# Design review: a nanobody against a DUF4926 domain-containing protein

Two loops of the binder, the first and the third, met on a single tyrosine in one of the target's strands. Around that tyrosine lay a mixed surface: more aromatic side chains, a proline, and a loop rich in acidic residues. The target was a DUF4926 domain-containing protein, and the binder was a nanobody, which reached it through its three variable loops (CDR1, CDR2 and CDR3) and part of its framework. Every structure and every verdict on binding below came from computation; nothing was measured at the bench.

Residues are numbered sequentially along each chain as shown, not by an antibody scheme.

Target sequence: MSALNNLINKRVIATIEGDDKTYDIIGTVINVDVNDYYFYEKGESIFITVTINPENELPEEIDVEELQNIPLENIRKA

Starting nanobody: QVQLQESGGGLVQPGGSLRLSCAASGTSNPLLIMGWYRQAPGKERELVASIDVVGRKEYAESVEGRFTISRDNVKNTLYLQMNSLKPEDTAMYYCRDDKHDSWGQGTQVTVSS

Predicted complex (target, then binder):
């Protein structure tokens, strides 16, 4: 089922980037999703996102219990 | 229950510019795929531009080179920078969360000489 499932239970740093602010959030990967979307003219877009259970209190702007839809390229080993 | 709210529409002369915004509420998590659509009177709603959470973009041929889609994943906000506006761009512009088929109420853009 894949090397992607080896991410589950790993401690990572997730980067959430906006125009004005960037947050680095430490947490544990609890799910991995493969997303498949078809652009009408340019074809298939496949991208991987993770769900992260944060280990610390999140910034006020990020008012969720779990970080969802985080691109794989925005996480690194903690 | 994600809610989408568009803003930034208005009346502008041909060749002018507008910047549309779409605020997503009901979650602070980024949405996977978002897009701008438009509908002129008597016409069907059509795709203008879309962007996924990793920043990959697609544009309708009629707007490519003039419009730029972007997003802010902290604010959970979608943008459309519209330059070199033409009367043919006159329409109600809608924000969409593609995965959940959610739509905003729209913002009117009118390009009039």
């Amino acid at each position: 089922m894949s090397a992607l499932n080896n991410l589950i239970n790993k401690r990572v740093i997730a980067t959430i980037e906006g125009d004005d602010k960037t947050y680095d959030i430490i947490g544990t990967v609890i799910n991995v999703d493969v997303n498949d979307y078809y652009f009408y003219e340019k074809g298939e877009s496949i991208f991987i996102t993770v769900t992260i259970n944060p280990e610390n209190e999140l910034p006020e702007e990020i008012d969720v219990e779990e970080l969802q839809n985080i691109p794989l390229e925005n996480i690194r080993k903690a | 229950q994600v809610q989408l709210q568009e803003s930034g529409g208005g009346l502008v002369q041909p060749g002018g510019s507008l910047r549309l915004s779409c605020a997503a509420s009901g979650t602070s998590n980024p949405l996977l795929i978002m897009g701008w659509y438009r509908q002129a009177p008597g016409k069907e709603r059509e795709l203008v531009a879309s962007i996924d959470v990793v920043g990959r973009k697609e544009y309708a041929e009629s707007v490519e080179g003039r419009f730029t889609i972007s997003r802010d994943n902290v604010k959970n906000t979608l943008y459309l920078q519209m330059n070199s506006l033409k009367p043919e761009d006159t329409a109600m512009y809608y924000c969409r969360d593609d995965k959940h088929d959610s739509w905003g109420q729209g913002t009117q853009v009118t390009v009039s000489s």

In the starting model, binder Ile33 and Asp98 both touched target Tyr37. CDR1 ran along target residues 62 to 69, CDR2 covered Phe47 and Pro71, and framework Lys75 formed a salt bridge with target Asp20.

## S50V

In the S50V variant, at the start of CDR2, the predicted bond with the target was stronger than in the running best, here the starting design. Ser50 had made only marginal contact with target Tyr37 and Phe39, whereas Val50 lay firmly against both. Binder Glu58 also gained a hydrogen bond to the backbone of Lys42. The likely reason is that a nonpolar side chain suits two aromatic neighbors better than a small polar one. S50V was carried forward.

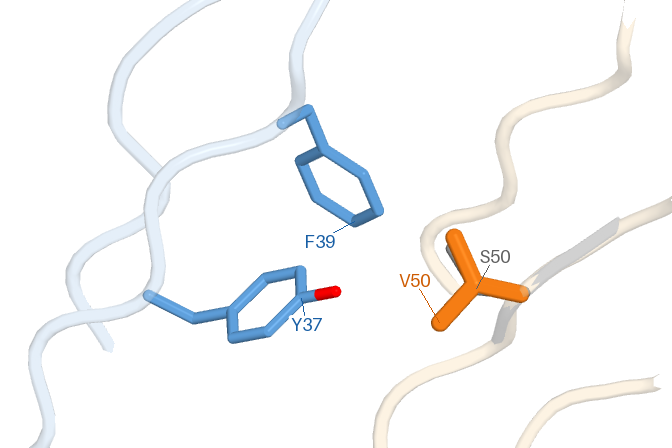
S50V, with the old serine in gray, the new valine in orange, and target Tyr37 and Phe39 in blue. Each close-up shows one of several predicted models, with close polar atoms joined by dashes; only those that persist from model to model count as bonds in the text.

## S28I

Scored the S28I variant, in CDR1; predicted verdict strongly detrimental. In the running best, the Ser28 side chain hydrogen-bonded to the backbone of target Glu61 and Asp63 and touched Ile62 and Asp63. With Ile28 the model settled on no trustworthy pose, so its contacts cannot be read. Isoleucine's side chain cannot hydrogen-bond, which probably counted against it here. The running best was kept.

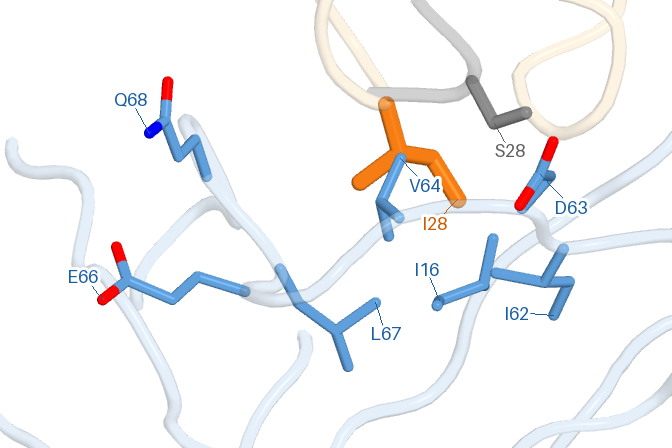
S28I, drawn with target residues Ile16, Ile62, Asp63, Val64, Glu66, Leu67 and Gln68.

## S28A with R56E

Engineered into the running best, the S28A and R56E mutations together were predicted to loosen binding to the target by a wide margin. Ser28 had held its two backbone hydrogen bonds, and Arg56, in CDR2, had rested against target Phe39. Neither replacement could be placed with confidence. Alanine lost the polar group and glutamate reversed a charge, but the pair was tested together, so the blame cannot be divided. The running best stood.

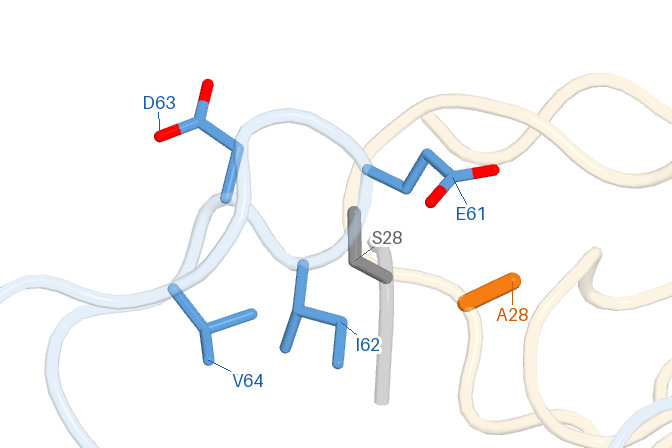
S28A, with the variant laid onto the earlier design's pose, beside target Glu61, Ile62, Asp63 and Val64.

## V54M

For V54M, in CDR2, the model expected binding to hold. Val54 had touched target Phe47, Pro71 and Glu73, and Met54 touched the same three. Elsewhere, Ser28 lost its hydrogen bond to the Glu61 backbone, while Val74 gained contact with Glu61 and Asp98 with Tyr37. One nonpolar side chain apparently stood in for another. With no predicted gain, the mutation was not carried forward.

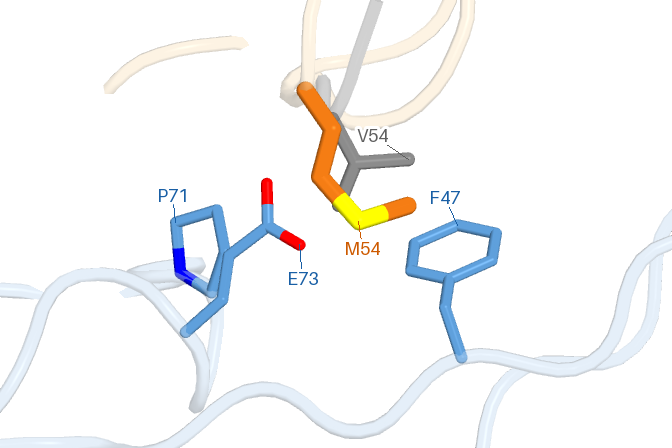
V54M, drawn with target Phe47, Pro71 and Glu73.

## S28I with I33F

In the variant joining S28I and I33F, both in CDR1, the predicted bond with the target was far weaker than in the running best. Ile33 had rested against target Tyr37, and Ser28 had made its usual hydrogen bonds to the Glu61 and Asp63 backbone. No reliable placement emerged for either new side chain. S28I had already fared as badly alone, so this design says little about Phe33. The running best was retained.

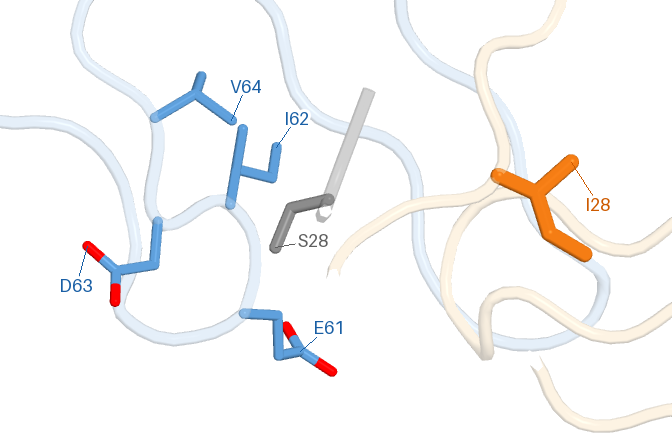
S28I from the double mutant, with the variant laid onto the earlier design's pose, beside target Glu61, Ile62, Asp63 and Val64.

## V53I with R56Y

Scored the variant with V53I and R56Y, both in CDR2; predicted verdict inconsequential. Val53 had touched target Phe47 and Pro71, while Ile53 touched Asn69 and Pro71. Tyr56 kept Arg56's contact with Phe39 and added Lys42. Against that, Ser28 lost both hydrogen bonds and its contact with Ile62. These gains and losses may have offset each other, though the contacts cannot prove it. The running best did not change.

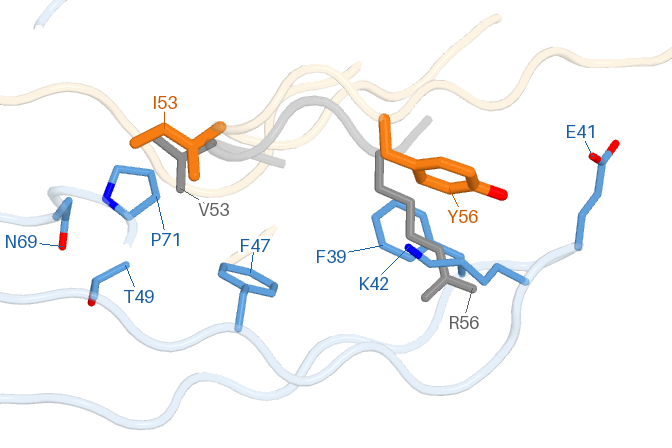
V53I and R56Y, drawn with target Phe39, Glu41, Lys42, Phe47, Thr49, Asn69 and Pro71.

## D98I

Engineered into the running best, the D98I mutation, in CDR3, was predicted to loosen binding to the target. Asp98 had hydrogen-bonded to target Tyr37; Ile98 only lay against it. Losing a polar partner for the tyrosine is a plausible cause. The whole pose also shifted, however, so a residue-by-residue comparison is less secure. The running best was kept.

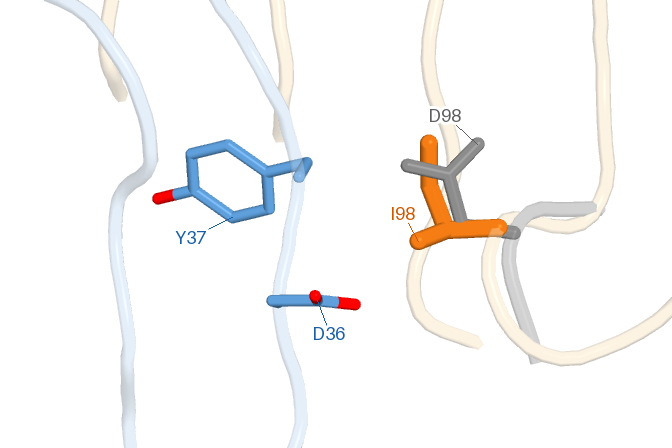
D98I, with the old binder laid onto the new pose, beside target Asp36 and Tyr37.

## S28Y with I33V

For S28Y combined with I33V, both in CDR1, the model expected binding to hold. Tyr28 gave up Ser28's backbone hydrogen bonds and touched target Val64 instead. Val33 kept Ile33's contact with Tyr37. In CDR3, Lys99 gained a hydrogen bond to the backbone of Asp36, which may have made up for part of the loss. Neither mutation's share can be separated, and the pair was not carried forward.

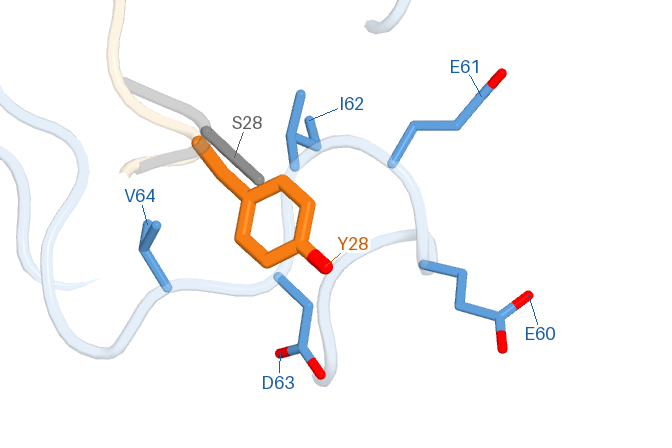
S28Y from the double mutant, drawn with target Glu60, Glu61, Ile62, Asp63 and Val64.

## V53T

In the V53T variant, in CDR2, the predicted bond with the target was weaker than in the running best. Val53 had touched target Phe47 and Pro71; Thr53 kept only the proline. Val54 also lost its contact with Phe47, although binder Leu32 gained one there. Threonine is close to valine in size but more polar, which probably suits this nonpolar patch less well. The running best stood.

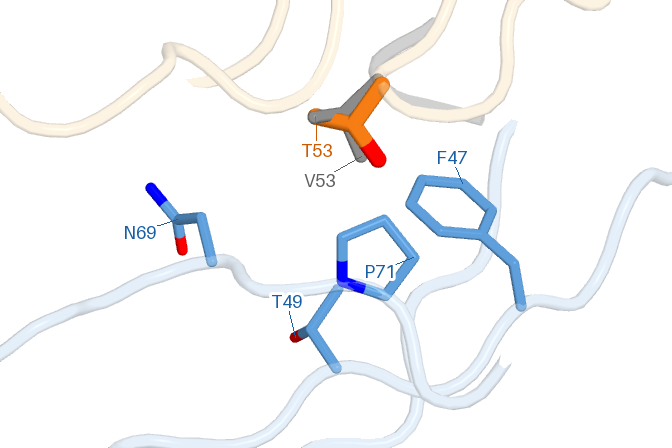
V53T, drawn with target Phe47, Thr49, Asn69 and Pro71.

## N29S

Scored the N29S variant, in CDR1; predicted verdict detrimental. Asn29 had touched target Val64, Leu67 and Gln68, and its side chain had hydrogen-bonded to the backbone of Glu66 and Gln68. Ser29 kept only the contact and hydrogen bond at Gln68. Serine is polar too, but it is smaller and probably could not cover the same ground. The running best was retained.

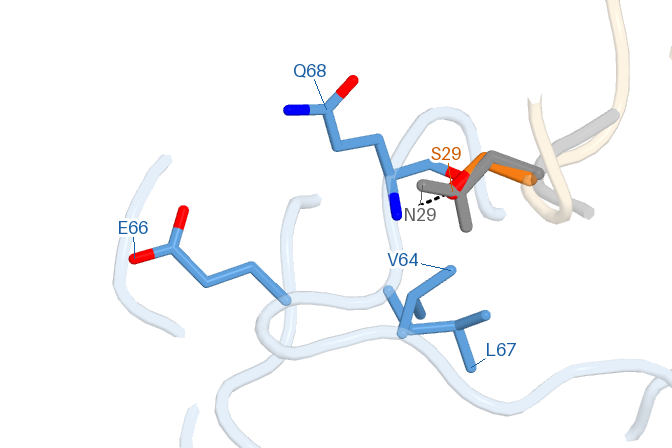
N29S, drawn with target Val64, Glu66, Leu67 and Gln68.

## V54L with R56S

Engineered into the running best, the V54L and R56S mutations, both in CDR2, were together predicted to loosen binding to the target severely. Val54 had covered target Phe47, Pro71 and Glu73, and Arg56 had rested against Phe39. The model gave no dependable pose for the replacements. Leucine is nonpolar, like the methionine tolerated at 54, so the contacts do not explain the size of the drop, and the fault cannot be assigned. The running best did not change.

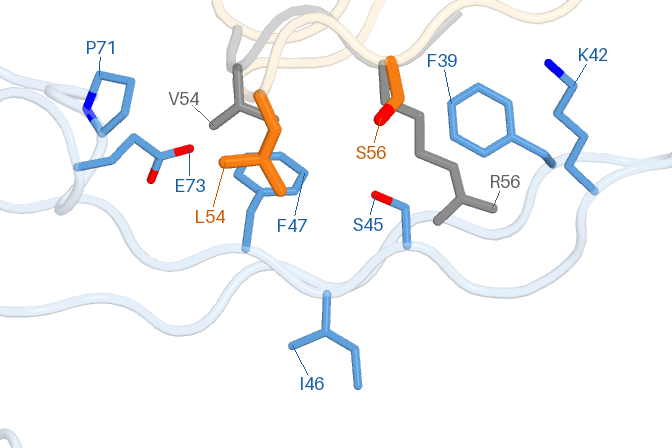
V54L and R56S, with the variant laid onto the earlier design's pose, beside target Phe39, Lys42, Ser45, Ile46, Phe47, Pro71 and Glu73.

## T27N with V54D

For T27N in CDR1 combined with V54D in CDR2, the model expected binding to fall sharply. Residue 27 was marginal before and after, grazing target Val64 as threonine and Gln68 as asparagine. Val54 had touched Phe47, Pro71 and Glu73; Asp54 lost that cover and sat near Glu73, a like charge. That repulsion is a reasonable suspect, but Ser28 also dropped its backbone hydrogen bonds, and the mutations were not tested apart. The running best was kept.

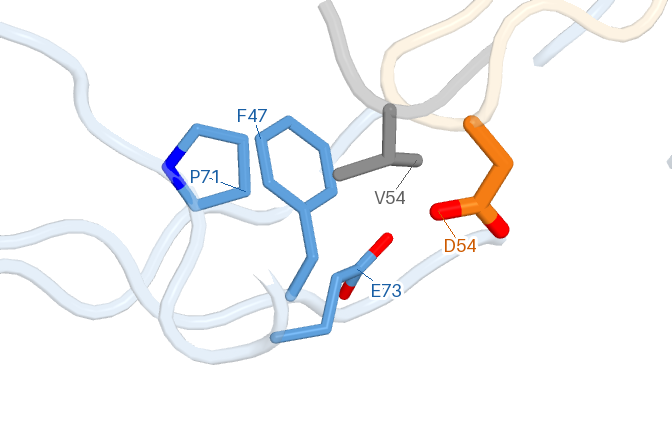
V54D from the double mutant, drawn with target Phe47, Pro71 and Glu73.

## E58Y with D98E

In the variant joining E58Y in CDR2 and D98E in CDR3, the predicted bond with the target was far weaker than in the running best. Glu58 had touched target Phe39 and Tyr40 and hydrogen-bonded to the backbone of residues 40 to 42, while Asp98 had hydrogen-bonded to Tyr37. Neither new residue had a pose worth reading. Tyr58 may have disrupted the backbone hydrogen bonds, but the two changes cannot be told apart. The running best stood.

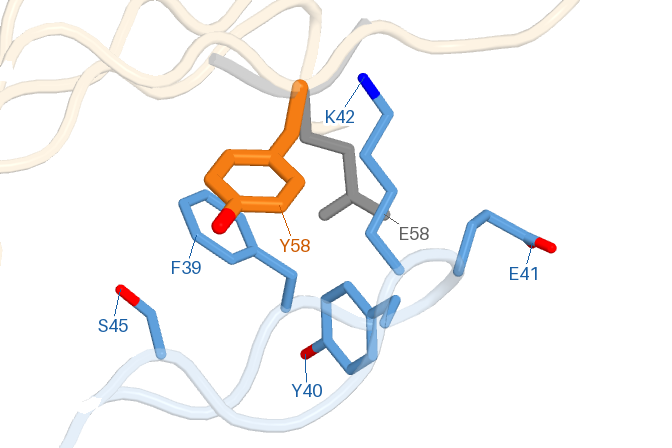
E58Y from the double mutant, with the variant laid onto the earlier design's pose, beside target Phe39, Tyr40, Glu41, Lys42 and Ser45.

## S28N with I33V

Scored the variant with S28N and I33V, both in CDR1; predicted verdict beneficial. Asn28 kept a side-chain hydrogen bond to the backbone of target Asp63 and touched Glu61 and Ile62. Val33 still met Tyr37, and Lys99 gained a hydrogen bond to the Asp36 backbone. I33V had only held level beside Tyr28, so Asn28 looks like the better partner for it, perhaps because it is polar and compact. Neither mutation was tested alone. The pair was carried forward.

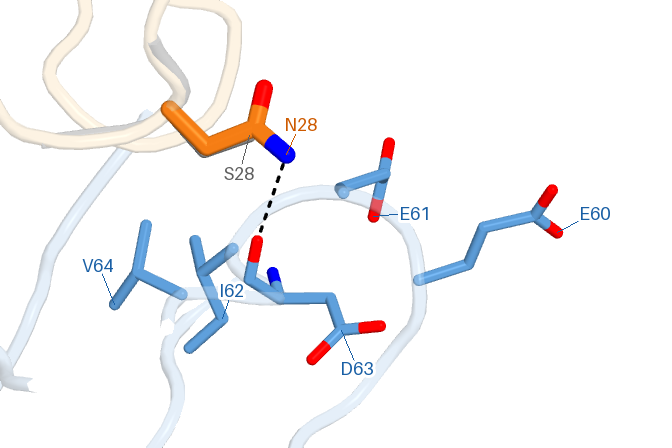
S28N from the double mutant, drawn with target Glu60, Glu61, Ile62, Asp63 and Val64.

## D52H

Engineered into the running best, which now held Asn28 and Val33, the D52H mutation in CDR2 was predicted to loosen binding to the target by a large margin. Asp52 had touched target Phe47; His52 touched both Phe47 and Tyr37. The added contact does not explain the drop. The pose itself changed, so the cause may lie elsewhere in the interface. The running best was kept.

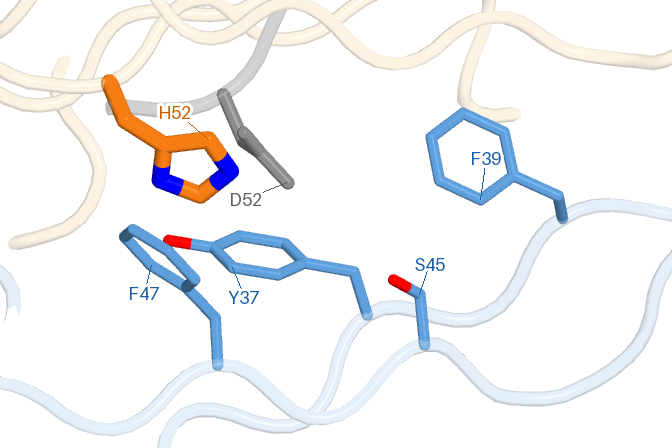
D52H, drawn with target Tyr37, Phe39, Ser45 and Phe47.

## N29T

For N29T, in CDR1, the model expected binding to fall. Asn29's contacts with target Val64 and Leu67 disappeared, as did its hydrogen bonds to the backbone of Glu66 and Gln68. Thr29 touched only Gln68 and Asn69, and neighboring Pro30 lost its contact with Asn69. As with serine, a shorter polar side chain probably could not replace asparagine. The running best was retained.

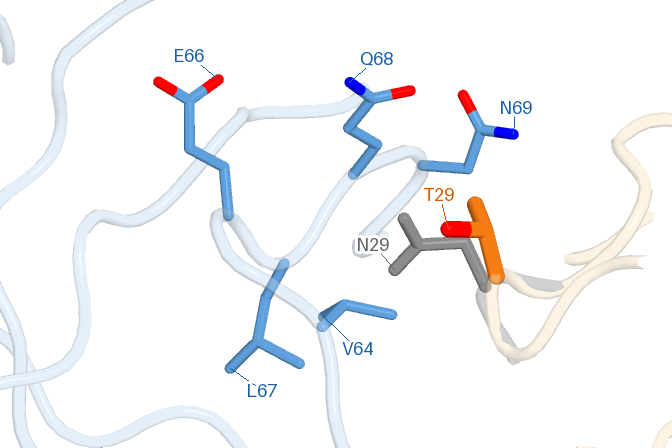
N29T, drawn with target Val64, Glu66, Leu67, Gln68 and Asn69.

## N28R

In the N28R variant, in CDR1, the predicted bond with the target was about as strong as in the running best. Asn28 had hydrogen-bonded to the backbone of target Asp63 and touched Glu61 and Ile62. Arg28 hydrogen-bonded to the backbone of Glu60 instead and kept the contact with Ile62. One polar interaction seems to have replaced another. The mutation was not carried forward.

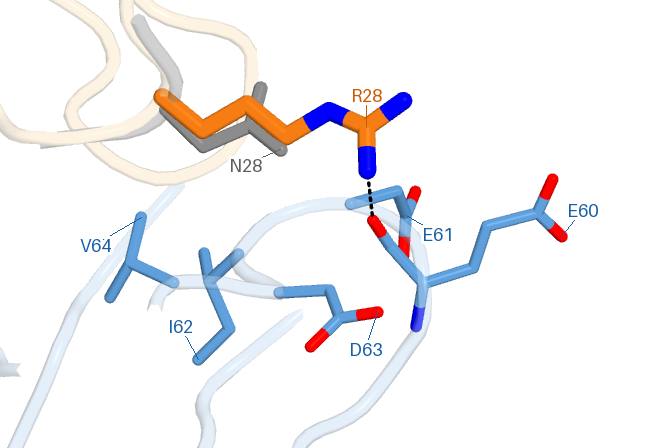
N28R, drawn with target Glu60, Glu61, Ile62, Asp63 and Val64.

## The final design

The overall best was the design with S28N and I33V added to S50V, predicted to bind better than the starting nanobody.

Final nanobody: QVQLQESGGGLVQPGGSLRLSCAASGTNNPLLVMGWYRQAPGKERELVAVIDVVGRKEYAESVEGRFTISRDNVKNTLYLQMNSLKPEDTAMYYCRDDKHDSWGQGTQVTVSS

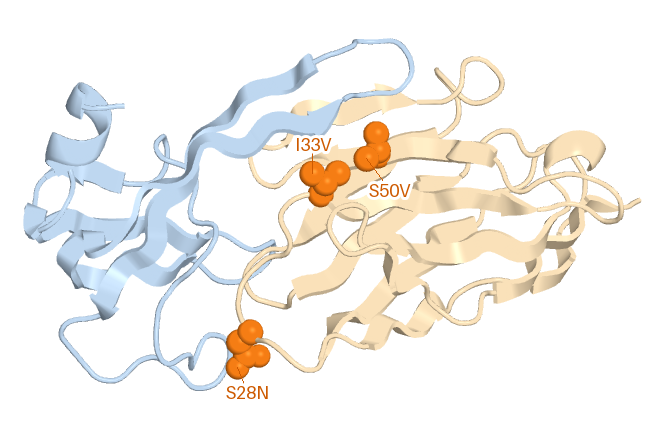
The whole final complex, with the target in pale blue, the binder in pale orange, and the side chains that differ from the start as orange spheres.

## What this target wants from a binder

The predictions favor a polar residue at binder position 28, facing the backbone of target residues 60 to 63. Serine, asparagine and arginine all hydrogen-bonded there, and tyrosine held level alongside I33V. Isoleucine failed alone, and alanine failed in company. Position 29 should stay asparagine, since both serine and threonine gave up contacts and were predicted to be weaker.

Over target Tyr37 and Phe39, position 50 favors a nonpolar side chain; valine there was the clearest single gain. Valine at 33 also met Tyr37, but its own effect was never isolated. Asp98 should keep its hydrogen bond to Tyr37, as isoleucine cost predicted binding.

Against target Phe47 and Pro71, positions 53 and 54 favor nonpolar side chains. Threonine at 53 was worse, while methionine at 54 was neutral. An acid at 54 is best avoided because of nearby Glu73, though that evidence came from a double mutant. Asp52 should stay, even though the contacts do not show why histidine did so badly.

Positions 56 and 58 remain less certain. Tyrosine at 56 was tolerated beside V53I, while glutamate and serine appeared only in failing pairs. Glu58 made several hydrogen bonds to the target backbone and is worth keeping until it is tested alone. The framework salt bridge from Lys75 to target Asp20 was never tested, so preserving it is the cautious choice.